# Designing a nanobody against a Rhizobium DUF982 protein

The target is a DUF982 domain-containing protein from Rhizobium.

Target sequence: MPELSPVPIKEISAQIHGVGGYKTVHTVADLAGILMSNNWPKKAGDPFFQRAIAACLTALEVQGQGEKARKAFVDAARKAGITVLPDDAVRH

Starting nanobody, numbered sequentially along the chain: QVQLVESGGGLVQAEGSLRLSCLVSGDLSFILYIGWYRQAPGKQREFVARINVLDRTNYADSVRGRFTISKDNSKKTLYLQMGSLQPEDTAVYYCRLFSDEHYWGQGTQVTVSS

In silico complex, binder last:
Amino acid sequence: MPELSPVPIKEISAQIHGVGGYKTVHTVADLAGILMSNNWPKKAGDPFFQRAIAACLTALEVQGQGEKARKAFVDAARKAGITVLPDDAVRH
Amino acid sequence: QVQLVESGGGLVQAEGSLRLSCLVSGDLSFILYIGWYRQAPGKQREFVARINVLDRTNYADSVRGRFTISKDNSKKTLYLQMGSLQPEDTAVYYCRLFSDEHYWGQGTQVTVSS
Repeated sequence: MPELSPVPIKEISAQIHGVGGYKTVHTVADLAGILMSNNWPKKAGDPFFQRAIAACLTALEVQGQGEKARKAFVDAARKAGITVLPDDAVRH
Repeated sequence: QVQLVESGGGLVQAEGSLRLSCLVSGDLSFILYIGWYRQAPGKQREFVARINVLDRTNYADSVRGRFTISKDNSKKTLYLQMGSLQPEDTAVYYCRLFSDEHYWGQGTQVTVSS
């Protein structure tokens, strides 16, 4: 098995430290870190959390598909009430 | 500071069994992967087995069916149960952890005699 390395993603910021408390990240490994942080409100029994962390792990294992992991993270964040920037969920 | 300390290595006869332990200590908020690698004399370090944060396991083909990885979160300990050992399993076995960084243990020697 090759050494696991971070998988790049388009930049994203997530509000996990309270008002004005954003964390900006550029890799799938960092997305997984946010999902696993104490600031994430609910993990057990949450299918959005499960899908997001699974997508992150898949991306790390295949060393690609970072944008799929990013999308799953955004979906989980919104369901958990975590603000993300840029907010481009609405596409015409 | 994160530390990984392996133990349980030693000399064992072919077809024997051995259980390795890896104690995880220090300030670490999460673990994405934790597992075992090994390096035989004159060879590159190779993957053996790992567990991810969703408790899914992966094994190298050379050990599948013979080795079992497990963990005990309450003891912060990772295990590798090695069965049907052969001389080609002789190596230094390293515990490895991936979070936002990679951490390695110092290794424990496993020697399988014929």

All structures and outcomes here come from computed predictions, not from measurements.

## Trial 1

Changing the binder's histidine 102 to valine, in CDR3, gives a variant that should bind about as tightly as the starting design. Neither sequence docks convincingly, so there are no reliable contacts to compare. The starting design remains the current lead.

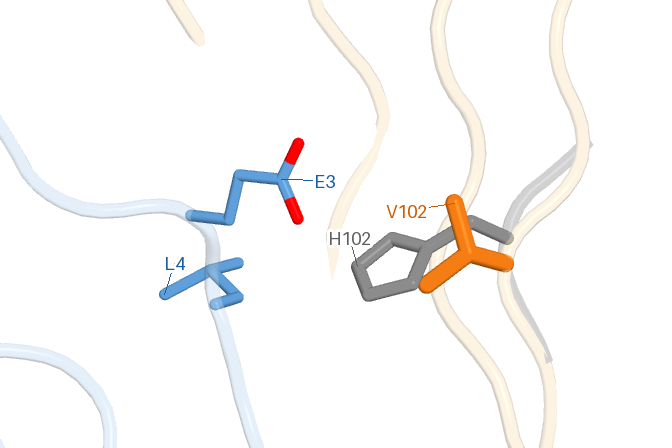
Histidine 102 to valine near target Glu3 and Leu4, with the old side chain in gray, the new one in orange and target residues in blue. Here and below, any dashes link polar atoms that lie close in one sampled model; the text goes by what most predictions agree on, which may be fewer bonds.

## Trial 2

Relative to the current lead, replacing leucine 32 with serine in CDR1 seems to disfavor complex formation. A hydrophobic side chain gives way to a small polar one, but with both poses uncertain, the loss cannot be traced to a contact. Leu32 stays.

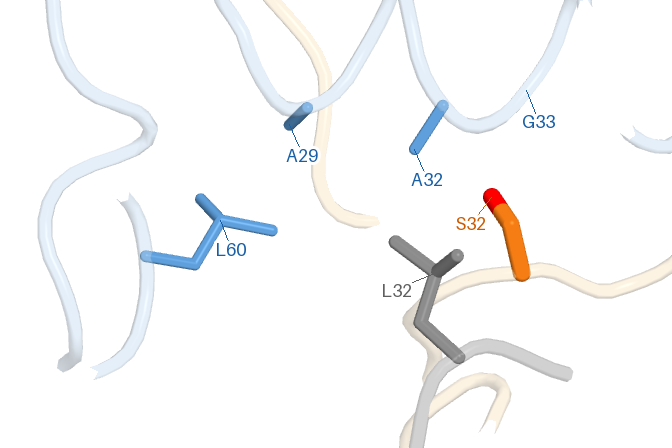
Leucine 32 to serine, with target Ala29, Ala32, Gly33 and Leu60.

## Trial 3

With tyrosine 33 changed to histidine, also in CDR1, binding is expected to decrease. The ring becomes smaller and more polar, though the binder's placement is again too uncertain to say why that matters. The current lead keeps Tyr33.

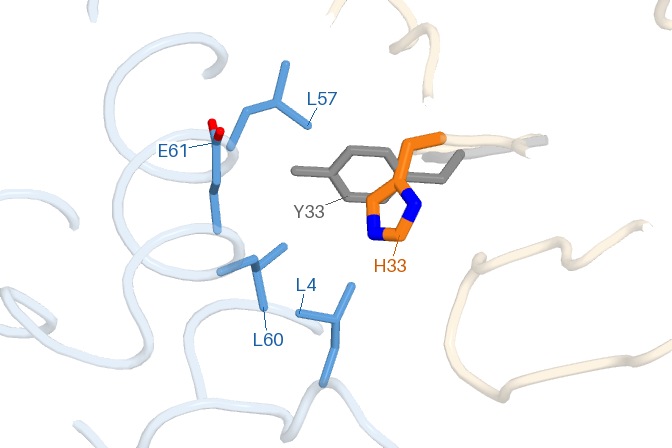
Tyrosine 33 to histidine, with target Leu4, Leu57, Leu60 and Glu61.

## Trial 4

The valine 53 to tryptophan variant, altered in CDR2, is predicted to associate less readily than the current lead. The large indole offers more hydrophobic surface, yet no dependable pose emerges and no contact explains the decline. Val53 is retained.

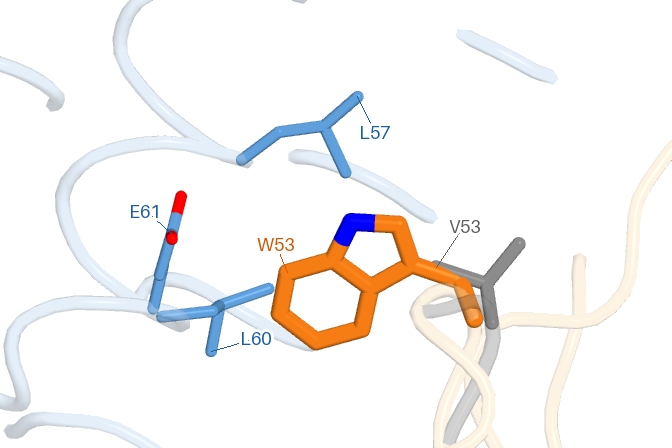
Valine 53 to tryptophan, with the old binder superposed on the new pose beside target Leu57, Leu60 and Glu61.

## Trial 5

Replacing phenylalanine 98 with tyrosine in CDR3 may make the nanobody a stronger binder, and this variant becomes the current lead. The model now settles on a pose, with Tyr98 resting against the target's Leu4 and Leu60.

An aromatic ring suits those leucines, but phenylalanine has one too, and the added hydroxyl shows no hydrogen bond to the target. It may help by orienting the ring or by tolerating a partly exposed site; the contacts do not settle the question.

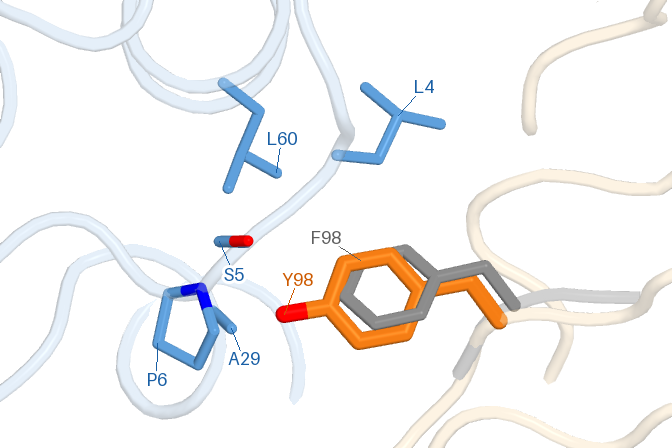
Phenylalanine 98 to tyrosine, with target Leu4, Ser5, Pro6, Ala29 and Leu60.

## Trial 6

The tyrosine 33 to aspartate variant should bind far less tightly than the current lead, and it is set aside. In the lead, Tyr33 lies against the target's Leu4, Leu57, Leu60 and Glu61, hydrogen bonding to Glu61 and to the backbone of Leu57. With aspartate, the pose becomes unreliable. The likely cost is losing a ring from among the leucines, compounded by placing a negative charge near Glu61.

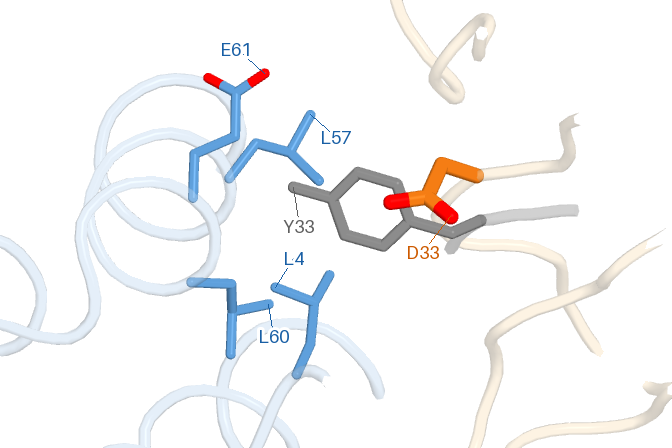
Tyrosine 33 to aspartate, with target Leu4, Leu57, Leu60 and Glu61.

## Trial 7

Changing leucine 54 to tyrosine in CDR2 seems to strongly disfavor the complex relative to the current lead. The binder's Leu54 sits on a nonpolar stretch of target helix formed by Ile53, Ala54 and Leu57, whereas the tyrosine variant finds no clear placement. A longer, rigid ring with a polar tip probably fits this surface poorly. Leu54 stays.

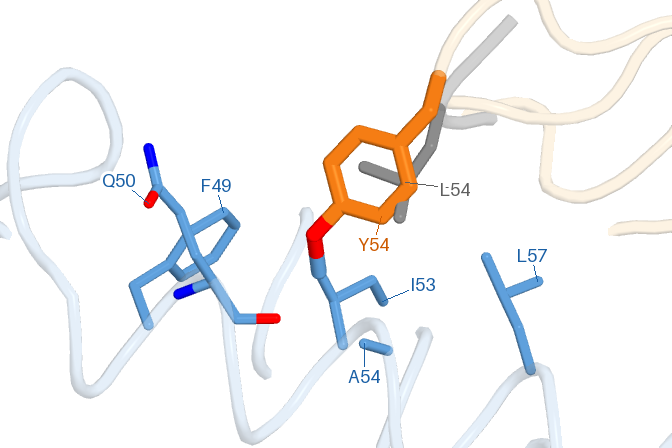
Leucine 54 to tyrosine, with target Phe49, Gln50, Ile53, Ala54 and Leu57.

## Trial 8

Once tyrosine 98 is changed to threonine, binding is expected to fall below that of the current lead. The tyrosine's contacts with target Leu4 and Leu60 give way to an uncertain pose. Threonine keeps a hydroxyl but is presumably too short to cover those leucines, and the lead keeps Tyr98.

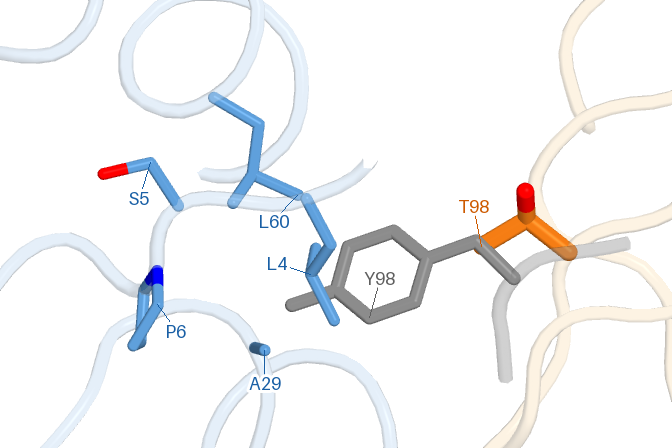
Tyrosine 98 to threonine, with target Leu4, Ser5, Pro6, Ala29 and Leu60.

## Trial 9

The leucine 54 to lysine variant is predicted to associate much less readily than the current lead, and it is dropped. Leucine's seat on target Ile53, Ala54 and Leu57 offers no partner for a charge, and the lysine variant does not dock convincingly. Together with the tyrosine result, this suggests a need for a compact, wholly nonpolar side chain.

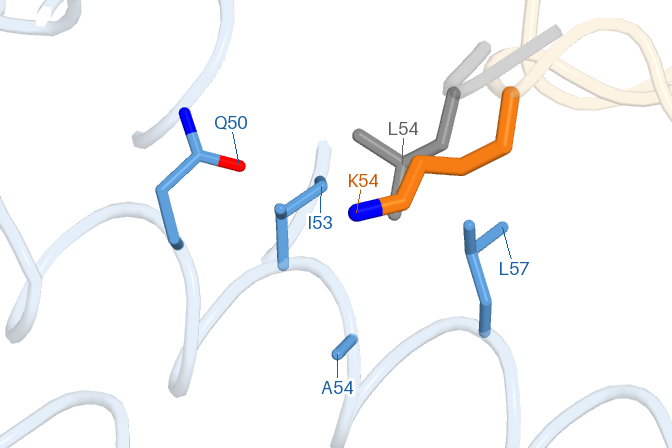
Leucine 54 to lysine, with target Gln50, Ile53, Ala54 and Leu57.

## Trial 10

Replacing leucine 32 with glycine may leave the binder far weaker than the current lead. The binder's Leu32 rests on the target's Ala32, and without its side chain the pose is no longer well defined. Glycine removes hydrophobic surface and may also loosen CDR1 right beside Tyr33. The replacement is not kept.

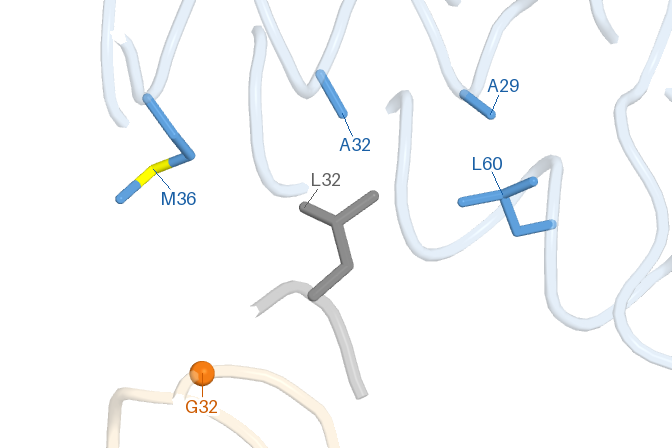
Leucine 32 to glycine, with the variant overlaid on the earlier design's pose near target Ala29, Ala32, Met36 and Leu60.

## Trial 11

The leucine 32 to tyrosine variant should bind much less tightly than the current lead, which stands. Leucine's contact with target Ala32 is again exchanged for an unreliable pose. Since a larger side chain fares badly, as smaller ones do, the position seems to need a particular fit against the helix.

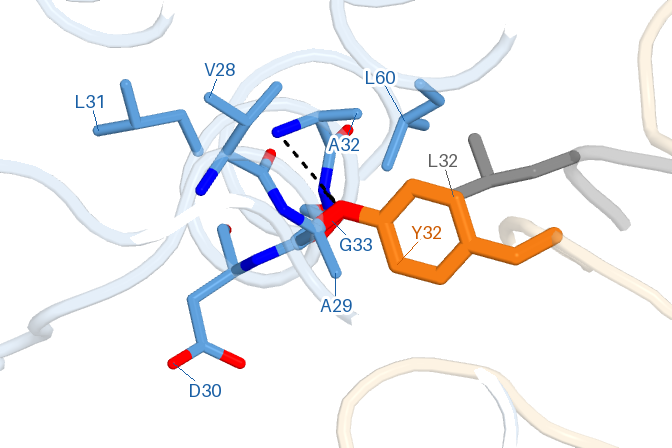
Leucine 32 to tyrosine, with target Val28 through Gly33 and Leu60.

## Trial 12

Relative to the current lead, changing tyrosine 98 to asparagine seems to disfavor complex formation. A small amide is a poor substitute for a ring lying on target Leu4 and Leu60, and the model cannot place the variant reliably. As with threonine, polarity alone appears insufficient, so Tyr98 remains.

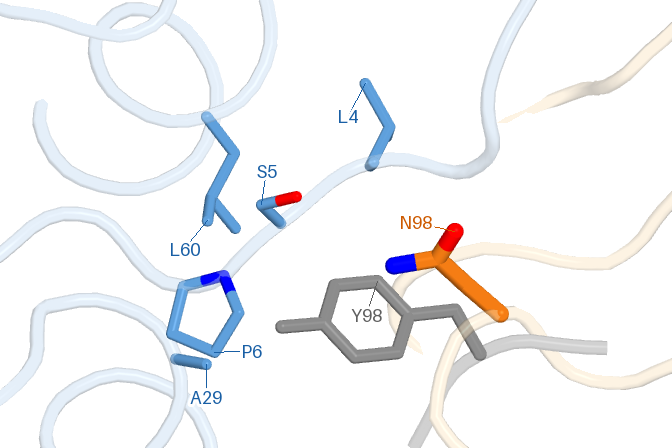
Tyrosine 98 to asparagine, with target Leu4, Ser5, Pro6, Ala29 and Leu60.

## Trial 13

With leucine 32 changed to valine, binding is expected to drop sharply from the current lead. Even this conservative replacement trades the contact with target Ala32 for an uncertain pose. Valine is hydrophobic, but it is shorter and branches closer to the backbone, so reach or loop shape probably matters too. Leu32 is retained.

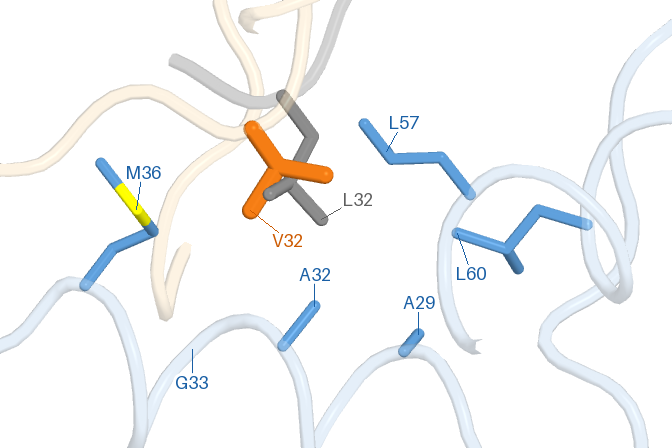
Leucine 32 to valine, with target Ala29, Ala32, Gly33, Met36, Leu57 and Leu60.

## Trial 14

The asparagine 52 to glutamate variant, altered in CDR2, is predicted to associate far less readily than the current lead. Asn52 lies against the target's Leu57, while the glutamate variant has no trustworthy pose. A longer, negatively charged side chain plausibly suits neither that leucine nor the target's nearby Glu61. Asn52 stays.

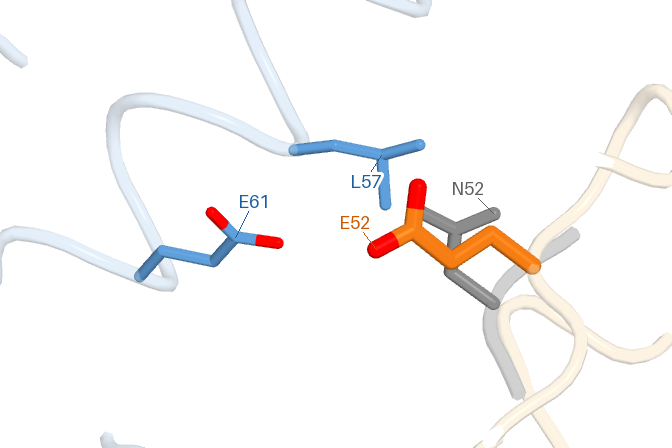
Asparagine 52 to glutamate, with target Leu57 and Glu61.

## Trial 15

Replacing tyrosine 33 with valine may weaken binding relative to the current lead, and the variant is not carried forward. Tyrosine's hydrogen bonds and its packing across target Leu4, Leu57, Leu60 and Glu61 give way to an ill-defined pose. Valine is nonpolar but probably too small to span this patch.

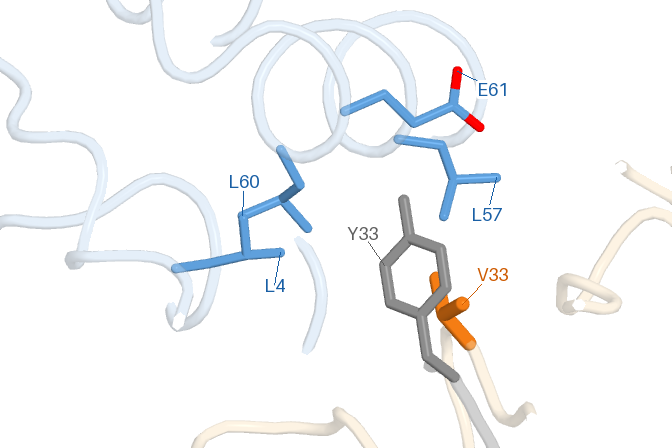
Tyrosine 33 to valine, with target Leu4, Leu57, Leu60 and Glu61.

## Trial 16

The valine 53 to phenylalanine variant should bind far less tightly than the current lead. The binder's Val53 nestles against target Met36, Ile53 and Leu57, but with phenylalanine no convincing complex appears. Tryptophan was also unfavorable here, which suggests too little room for an aromatic ring. Val53 is kept.

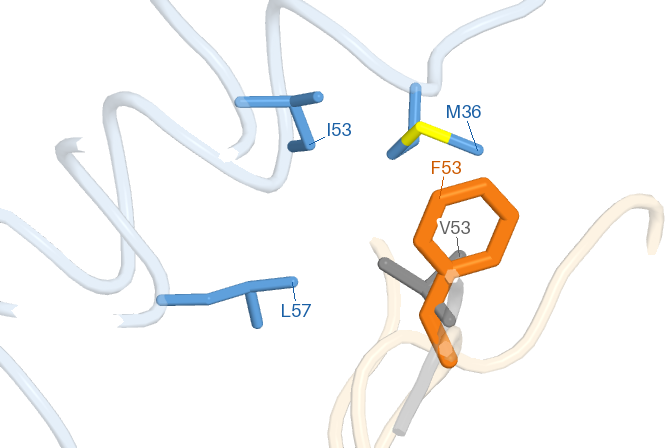
Valine 53 to phenylalanine, with target Met36, Ile53 and Leu57.

## Trial 17

Changing tyrosine 33 to phenylalanine seems to strongly favor complex formation, and this variant becomes the current lead. Phe33 keeps the packing against target Leu4, Leu57, Leu60 and Glu61 while giving up the hydrogen bonds to Glu61 and the Leu57 backbone. Elsewhere, the binder's Leu32 gains contact with Leu57, its Phe47 leaves target Met1, and its Val53 leaves target Ile53.

Those hydrogen bonds may not have repaid the cost of stripping water from the hydroxyl. A large nonpolar ring seems to be what counts, consistent with the poorer predictions for histidine, aspartate and valine.

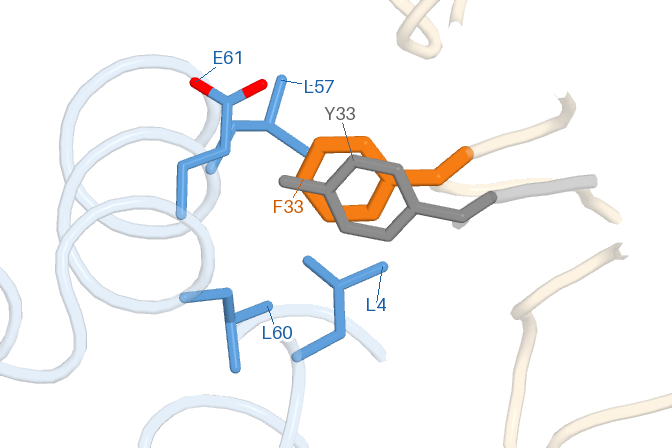
Tyrosine 33 to phenylalanine, with target Leu4, Leu57, Leu60 and Glu61.

## Trial 18

Once leucine 32 is changed to arginine, binding is expected to fall far below that of the current lead. Leu32 now touches both Ala32 and Leu57 of the target, and the arginine variant has no reliable placement. A long, charged side chain is a poor match for these nonpolar partners, and leucine again stays.

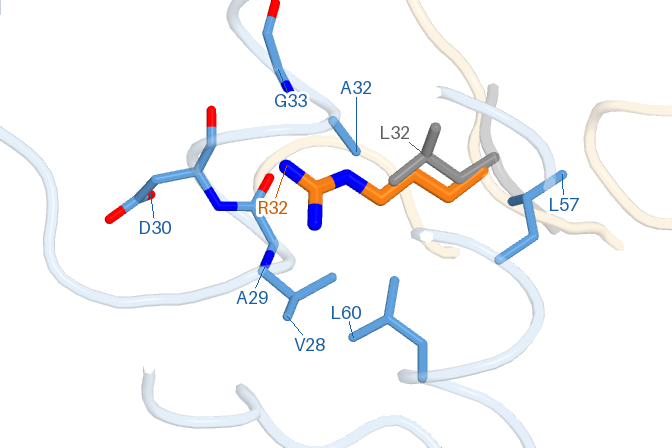
Leucine 32 to arginine, with the variant overlaid on the earlier design's pose near target Ala29, Ala32, Gly33, Leu57 and Leu60.

## Trial 19

The arginine 96 to asparagine variant, altered at the base of CDR3, is predicted to associate much more readily than the current lead and takes its place. Arg96 only grazes target Glu3 and Leu4, and Asn96 makes no persistent contact with the target.

The gains appear elsewhere: the binder's Tyr37 meets target Pro2, His102 meets Glu3, and Asn52 hydrogen bonds to Glu61. Meanwhile, Leu32 loses contact with target Leu57, and Val53 with Met36. Removing the bulky arginine may let the target's N-terminal segment settle closer, even at the price of a positive charge near Glu3.

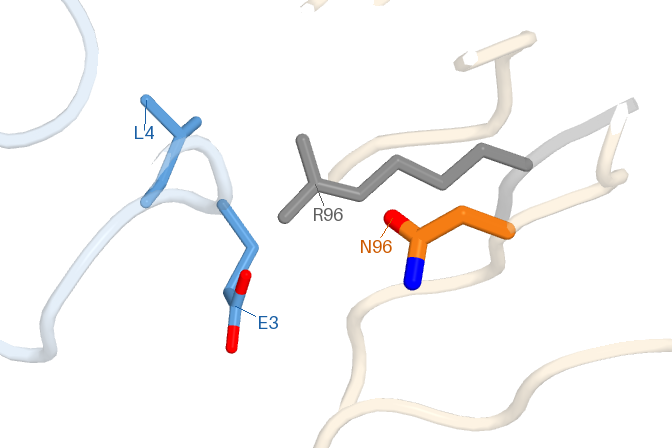
Arginine 96 to asparagine, with target Glu3 and Leu4.

## The final design

The best design carries phenylalanine 98 to tyrosine, tyrosine 33 to phenylalanine and arginine 96 to asparagine. It is predicted to bind far better than the starting nanobody, with a confidently modelled interface.

Final sequence: QVQLVESGGGLVQAEGSLRLSCLVSGDLSFILFIGWYRQAPGKQREFVARINVLDRTNYADSVRGRFTISKDNSKKTLYLQMGSLQPEDTAVYYCNLYSDEHYWGQGTQVTVSS

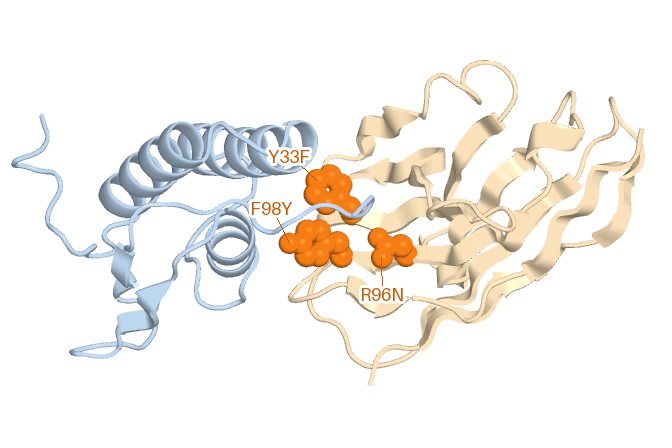
The whole final complex, with the target in pale blue, the binder in pale orange and the side chains that differ from the start as orange spheres.

## What this target wants from a binder

The predictions favor close nonpolar packing on the target's helices. The binder's Phe33 is central, spanning target Leu4, Leu57, Leu60 and Glu61, and does best as an aromatic ring without a hydroxyl. Around it, Leu32 rests on target Ala32, Val53 on Leu57, and Leu54 on Ile53, Ala54 and Leu57, each preferred to every alternative tried. Asn52 supplies a neutral amide that touches Leu57 and hydrogen bonds to Glu61. Phe30, never varied, covers target Gly33 and Met36.

The target's N-terminal loop provides the other part of the site. Tyrosine is favored at binder position 98, against Leu4, and the smaller asparagine is preferred to arginine at 96. His102 contacts Glu3 and hydrogen bonds to the Leu4 backbone, although its only replacement came before a pose was established. The binder's Tyr37, Arg45, Arg50 and Trp104 also line target Pro2 to Leu4, but remain untested.

The predictions argue against the charges tried at binder positions 32, 33, 52 and 54, aromatic bulk at 32, 53 and 54, and smaller side chains at 32, 33 and 98. Against this target, they favor a side chain's fit over its size or its capacity for an extra hydrogen bond.